Interviewer: The target is protein archease from Archaeoglobus fulgidus: MKYRFIDHTADIAFEVYGSNLRELFENAALAFYDAFVDTSGIGIEREVGVECEGEDVEITLYRWLNELLYLFDTEFFAAKDVEVEVEEGDGVKASGKLRGGRFSAEMVKVEPKAITLHKFRVEKTDKGYVAFVVVDI

The starting nanobody is: QVQLQESGGGLVQPGGSLRLSCAASGFTFSDYTSSWVRQAPGEGREWVSSIWWSDGKKYYADSVKGRFTIARDNVKNTLYLLMDSLKSDDTAVYYCARLVYISRGTLKTYWGQGTQVTVSS

Predicted complex (target, then binder):
């Protein structure tokens, strides 16, 4: 299981899973686009690079999702194939290669307004990582 | 002058196979991301498959995944679409396309004239 959506009264919430940080960040991007865009009609004809970093995994994942929101808002881009490299050192750096296409207004399921810090967390488990994310709509 | 010429279409029964070819002149396929796109009568264009110039990664629409294969022959400078297990819903004009990224966010597409595929009993 890569992610699952959580019942929420007003916003979009999901849990994201990964056996390592690379998969966690990749699956977070897939969850984001699945929440907000019907990609079935989008051709994989565009590529976008995304980089972000932070002092820990939680901050870096938060910034990662905010980069995806930025691309959604400014480029109308939705990814269908996501490859991420995550480097841990003094902090955490994520470098993504996203391939997908441009969506039109009728493809939007619901518009995201903000990646919130409400209950935002990343937990290490015996199977890898679990993240909980709430996106304001 | 950039030219793309599709061939290999025709009439085939359901369950049959075809190989579409796209010959290029004026450019080298290995330098550009390329796609196959199709258009059924009275419908808009539907993306079918892409092959990425930089790493050769192949992508397929869900409607054709497992049945179609995109391939590139750099010696012959030819793009292929191998179509197996054809269905009536695959009936369309098939176009090959060269994708050119002119600037950030701007994509220009060069098309061939297309080849007709008709799947009927």
């Amino acid at each position: 299981m890569k992610y699952r959506f959580i019942d929420h009264t007003a916003d979009i919430a999901f849990e994201v899973y990964g056996s390592n940080l690379r998969e966690l960040f990749e699956n977070a991007a897939l969850a984001f686009y699945d929440a907000f865009v019907d990609t079935s009609g989008i051709g994989i004809e565009r590529e976008v690079g995304v980089e972000c970093e932070g002092e820990d995994v939680e901050i870096t994942l938060y910034r990662w999702l905010n980069e995806l929101l930025y691309l959604f808002d400014t480029e109308f881009f939705a990814a269908k194939d996501v490859e991420v490299e995550v480097e841990e050192g003094d902090g955490v750096k994520a470098s993504g290669k996203l391939r997908g296409g441009r969506f039109s207004a009728e493809m939007v399921k619901v518009e995201p307004k903000a990646i919130t810090l409400h209950k935002f967390r990343v937990e290490k488990t015996d199977k890898g990582y679990v993240a909980f994310v709430v996106v304001d709509i | 002058q950039v030219q793309l010429q599709e061939s290999g279409g025709g009439l085939v029964q359901p369950g049959g196979s075809l190989r579409l070819s796209c010959a290029a002149s004026g450019f080298t396929f290995s330098d550009y991301t390329s796609s196959w796109v199709r258009q059924a009568p009275g419908e808009g264009r539907e993306w079918v498959s892409s092959i990425w110039w930089s790493d050769g990664k192949k992508y397929y629409a869900d409607s054709v995944k497992g049945r179609f294969t995109i391939a590139r022959d750099n010696v012959k400078n030819t793009l292929y679409l191998l179509m197996d297990s054809l269905k009536s819903d695959d009936t369309a004009v098939y176009y090959c396309a060269r994708l050119v990224y002119i600037s950030r966010g701007t994509l220009k597409t060069y098309w061939g004239q297309g080849t007709q595929v008709t799947v009927s009993s």

Designer: All the structures and shifts in binding here are computed, and none has been checked by experiment.

Interviewer: Numbering sequentially along each chain, what do the binder swaps T33S in CDR1 and W52F in CDR2 do?

Designer: Predicted affinity is higher, so this candidate becomes the current lead. Like tryptophan, the smaller phenylalanine ring lies against target I44, E45, R46, E47 and R99. Binder position 33 has no lasting contact either way, while binder R104 gains a salt bridge to target E67 and rests against L71. Neither swap can be credited alone.

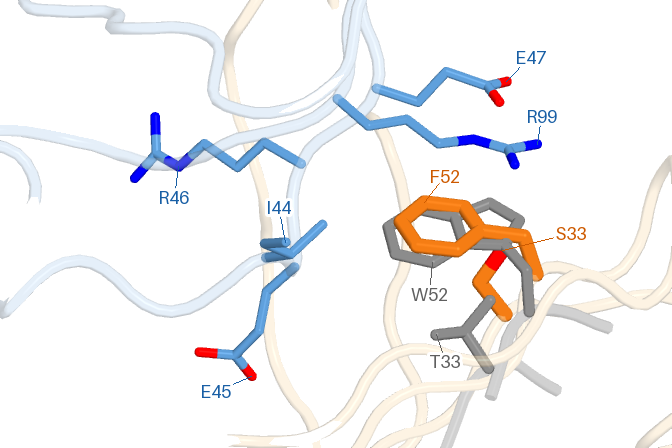
W52F and T33S with target I44 to E47 and R99, showing old side chains in gray, new ones in orange and target residues in blue. In every panel, a dashed line is a polar contact in that particular model; a bond that most other predictions lack is treated as absent in the text.

Interviewer: What about F52Q, K57Y and Y59G in CDR2, with L107Y in CDR3?

Designer: Predicted affinity is far lower, and no reliable binding pose emerges. In the current lead, binder K57 forms salt bridges with target D81 and E83, while binder Y59 covers target I44 and hydrogen-bonds to D81 and R99. Removing that charge and the rings at 52 and 59 probably dismantles the core.

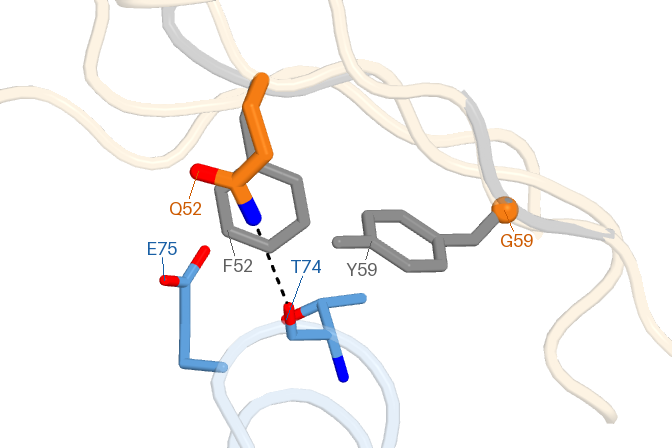
F52Q and Y59G with target T74 and E75, the old binder overlaid on the new pose.

Interviewer: And L99N with T106R, both in CDR3?

Designer: Predicted affinity is essentially unchanged, so the current lead stays. Binder position 99 trades packing against target E45 for a hydrogen bond to its backbone, which binder S33 also gains. However, binder S35 and Y101 lose their bonds to E45, and position 106 loses one to target E75. The changes seem to cancel.

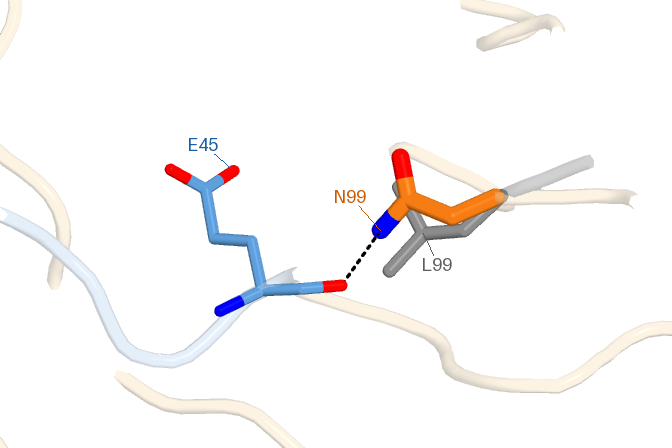
L99N with target E45.

Interviewer: How does Y32N in CDR1 fare alongside S103G, K108R and T109P in CDR3?

Designer: This candidate has higher predicted affinity and takes over as the current lead. Binder Y32 had no stable contact, whereas asparagine sits against target E47 and hydrogen-bonds to its backbone, a natural role for a short amide. Binder S33 and S54 gain bonds to target E45 and E47 respectively, though binder S35 and Y101 lose theirs to E45. The swapped CDR3 residues make no lasting contact, so N32 is the likeliest contributor, but it isn't tested alone.

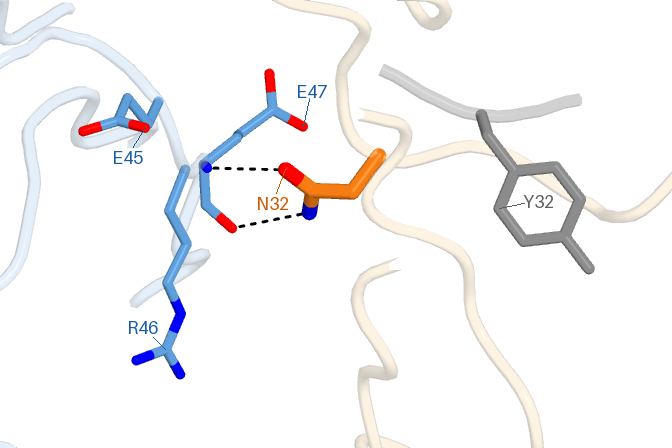
Y32N with target E45, R46 and E47, the old binder overlaid on the new pose.

Interviewer: What comes of F29D in CDR1, K58P in CDR2 and L99T in CDR3?

Designer: Slightly higher predicted affinity, and the swaps join the current lead. Binder positions 29 and 58 have no steady partner before or after. Binder L99 leaned on target R46, while threonine only grazes E45. These contacts don't explain the gain.

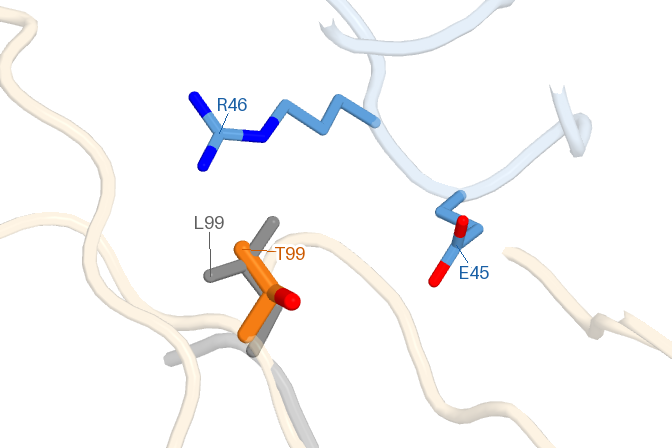
L99T with target E45 and R46.

Interviewer: Suppose the swaps are N32H, F52S and, also in CDR2, D55W?

Designer: Predicted affinity is much lower, with no dependable pose. Binder D55 paired with target K97 and R99, which neutral tryptophan cannot do through salt bridges, and serine lacks the broad surface of F52. Either loss could matter, as could losing N32.

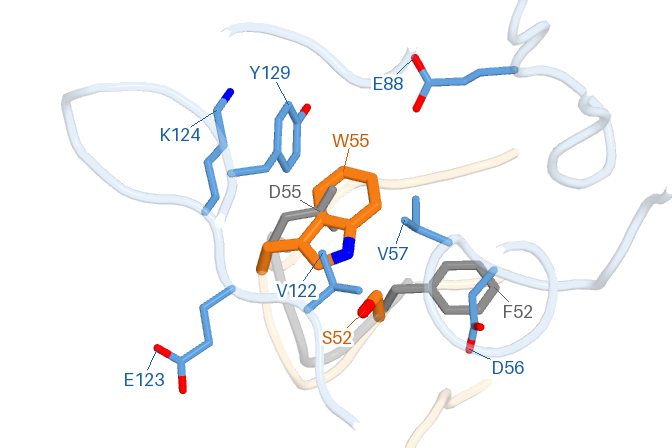
D55W and F52S with target D56, E88 and V122 to K124, the old binder overlaid on the new pose.

Interviewer: What about N32S and S34M in CDR1, plus T99A and P109M in CDR3?

Designer: The candidate's predicted affinity is far lower. Binder S32 only brushes target E47, and binder S54 loses its bond there, although binder Y101 gains one to the backbone. The other swapped residues touch little or nothing, so the contacts only partly explain so large a drop.

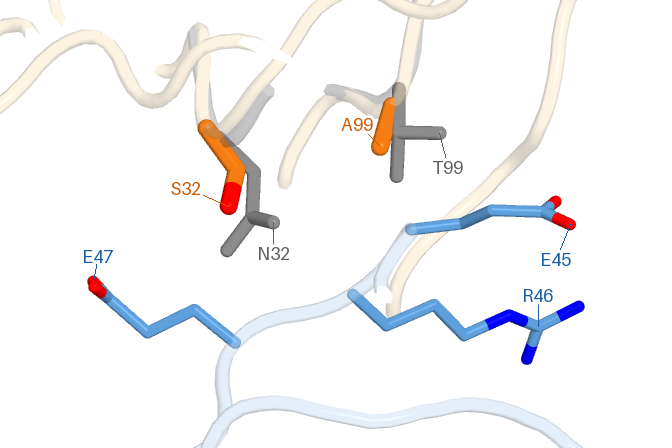
N32S and T99A with target E45, R46 and E47.

Interviewer: And S35N in CDR1, with K57Y, Y59M and L107W?

Designer: Much lower predicted affinity, and the binder cannot be placed with confidence. Tyrosine lacks the charge that suited target D81 and E83, and methionine cannot reproduce the hydrogen bonds of binder Y59. Extra bulk at binder 35 and 107, formerly beside target E45 and R46, may contribute.

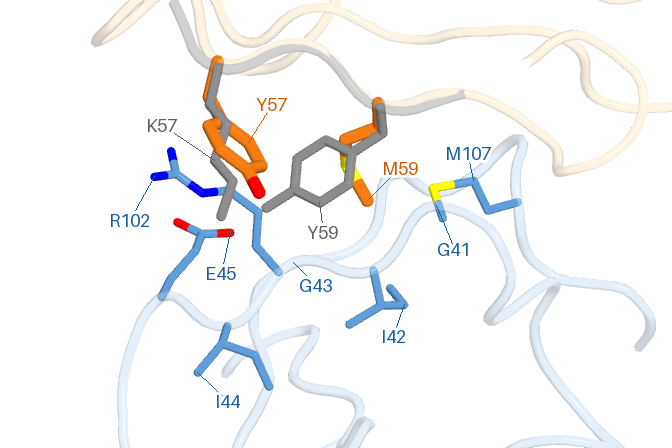
Y59M and K57Y with target G41 to E45, the old binder overlaid on the new pose.

Interviewer: How do N32G, K57D, Y59W and P109W turn out?

Designer: They leave predicted affinity far lower and the pose uncertain. In the old arrangement, binder D57 would face the like charges of target D81 and E83. Repulsion is plausible, but the hydrogen-bonding groups of binder N32 and Y59 also disappear.

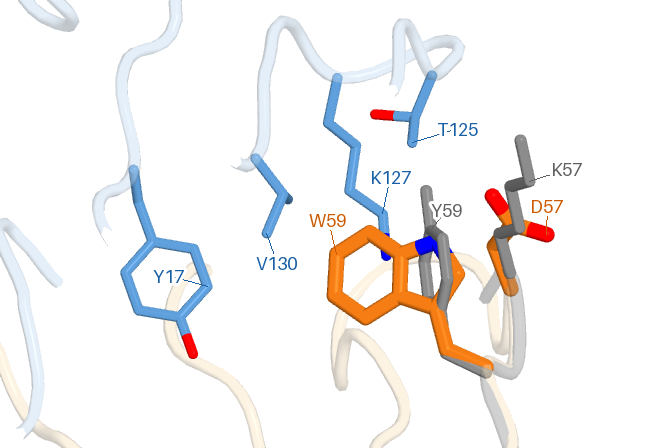
Y59W and K57D with target Y17, T125, K127 and V130, the old binder overlaid on the new pose.

Interviewer: What happens with N32D and L107I?

Designer: Predicted affinity is lower. Isoleucine keeps leucine's contact with target R46, but binder D32 lets go of target E47, and the bond from binder S54 goes too. Unlike asparagine, aspartate has no side-chain hydrogen-bond donor, and the nearby glutamate may repel it.

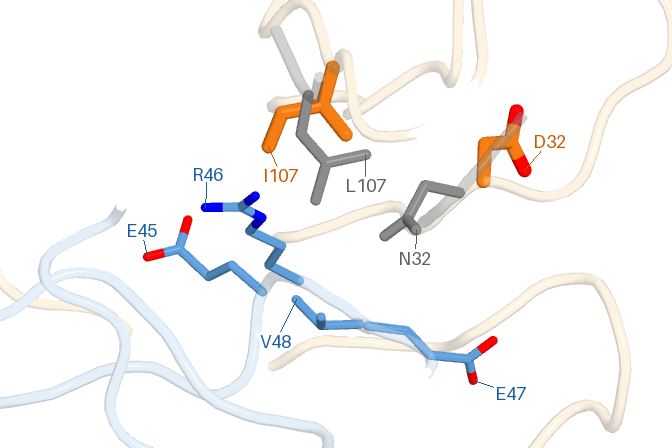
L107I and N32D with target E45 to V48.

Interviewer: And S50I in CDR2, together with F52T and L107Y?

Designer: Here predicted affinity is far lower, without a trustworthy pose. Binder S50 hydrogen-bonded to the backbone of target I44, which isoleucine's side chain cannot do. Threonine is probably also too small to replace the F52 ring.

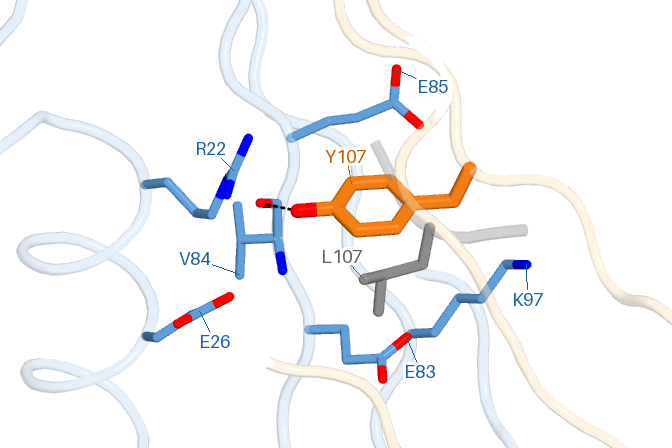
L107Y with target R22, E26, E83 to E85 and K97, the old binder overlaid on the new pose.

Interviewer: What about D29F and N32S, with Y101E and G103S in CDR3?

Designer: That combination has lower predicted affinity. Binder positions 32 and 54 lose their bonds to target E47, position 101 loses its light touch there, and binder F52 comes off target E45. The reversions at 29 and 103 make no stable contact, so a looser hold around E47 seems the likelier cause.

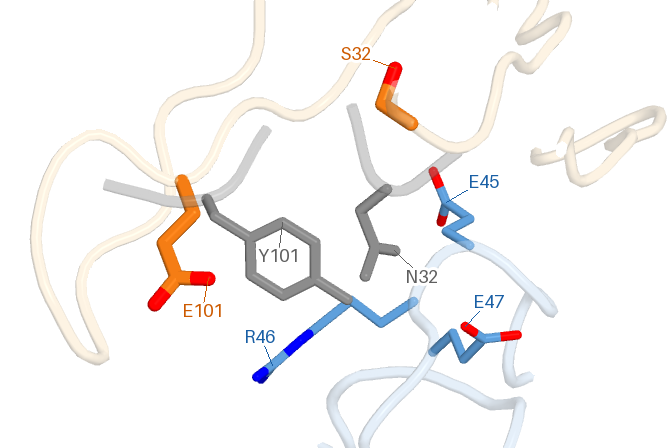
N32S and Y101E with target E45, R46 and E47.

Interviewer: How about N32R, D55T and Y59M?

Designer: Predicted affinity comes out much lower, and no pose is convincing. Binder D55 and Y59 both held target R99, one by charge and the other by packing and hydrogen bonding. Losing them along with N32 probably removes too much support.

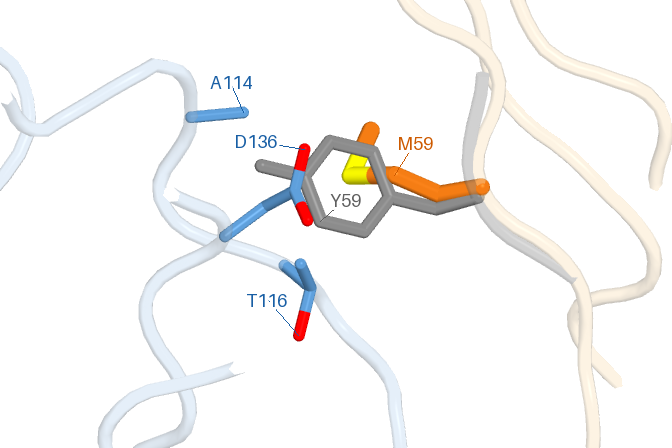
Y59M with target A114, T116 and D136, the old binder overlaid on the new pose.

Interviewer: What does pairing N32S with P109Y give?

Designer: Lower predicted affinity. Binder position 109 still only skims target R46, while binder positions 32 and 54 lose their bonds to target E47, perhaps because serine is too short. New contacts from binder R104 and G105 to target E67, Y70 and E75 apparently don't compensate.

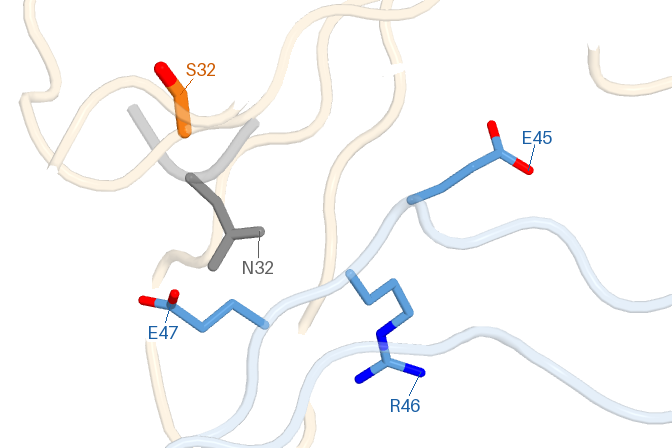
N32S with target E45, R46 and E47.

Interviewer: And N32E, S50M and F52Q?

Designer: Predicted affinity is far lower, with the binder's placement unresolved. The swaps remove side chains that bonded to the target backbone at E47 and I44, plus the ring that lay along that stretch. Their effects can't be separated.

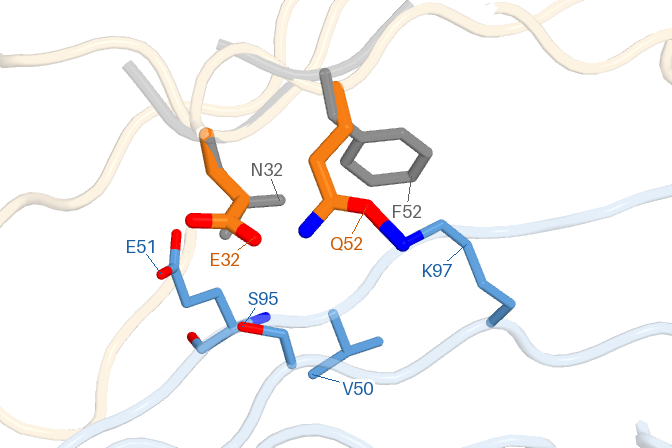
F52Q and N32E with target V50, E51, S95 and K97, the old binder overlaid on the new pose.

Interviewer: What about N32K with S54W in CDR2?

Designer: This pair gives much lower predicted affinity. Despite its opposite charge, lysine finds no steady contact with target E47. Tryptophan only grazes target E47 and R99, where serine made hydrogen bonds, and binder F52 slips off target E45. Binder T99 and Y101 gain bonds to the target backbone, but small polar residues seem to fit best at 32 and 54.

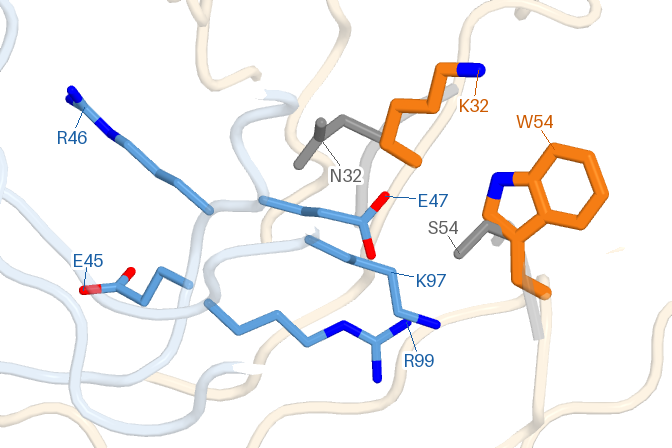
S54W and N32K with target E45 to E47, K97 and R99.

Interviewer: Which candidate is best overall?

Designer: The one carrying F29D, Y32N, T33S, W52F, K58P, L99T, S103G, K108R and T109P. Its predicted affinity is far higher than the starting nanobody's, and its interface is confidently modelled: QVQLQESGGGLVQPGGSLRLSCAASGFTDSDNSSSWVRQAPGEGREWVSSIFWSDGKPYYADSVKGRFTIARDNVKNTLYLLMDSLKSDDTAVYYCARTVYIGRGTLRPYWGQGTQVTVSS

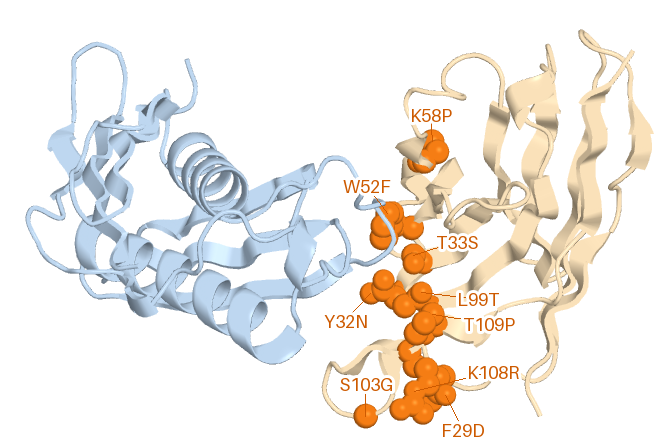
The whole final complex, with the target pale blue, the binder pale orange and side chains that differ from the start as orange spheres.

Interviewer: So what does this target want from a binder?

Designer: The predictions favor aromatic cover along target G43 to E47 and R99, from binder framework W47 and from F52 and Y59, with an aliphatic residue like binder L107 against target R46. They favor matched charges: binder D55 facing target K97 and R99, and binder K57 facing target D81 and E83. Small polar binder residues supply further hydrogen bonds, with N32, S33 and S50 reaching the target backbone and S54 reaching target E47 and R99.

They argue against replacing binder N32, removing the ring at 52 or the tyrosine at 59, losing the charges at 55 and 57, or adding bulk at 50 and 54. Those swaps always come in combination, so each individual preference remains an inference.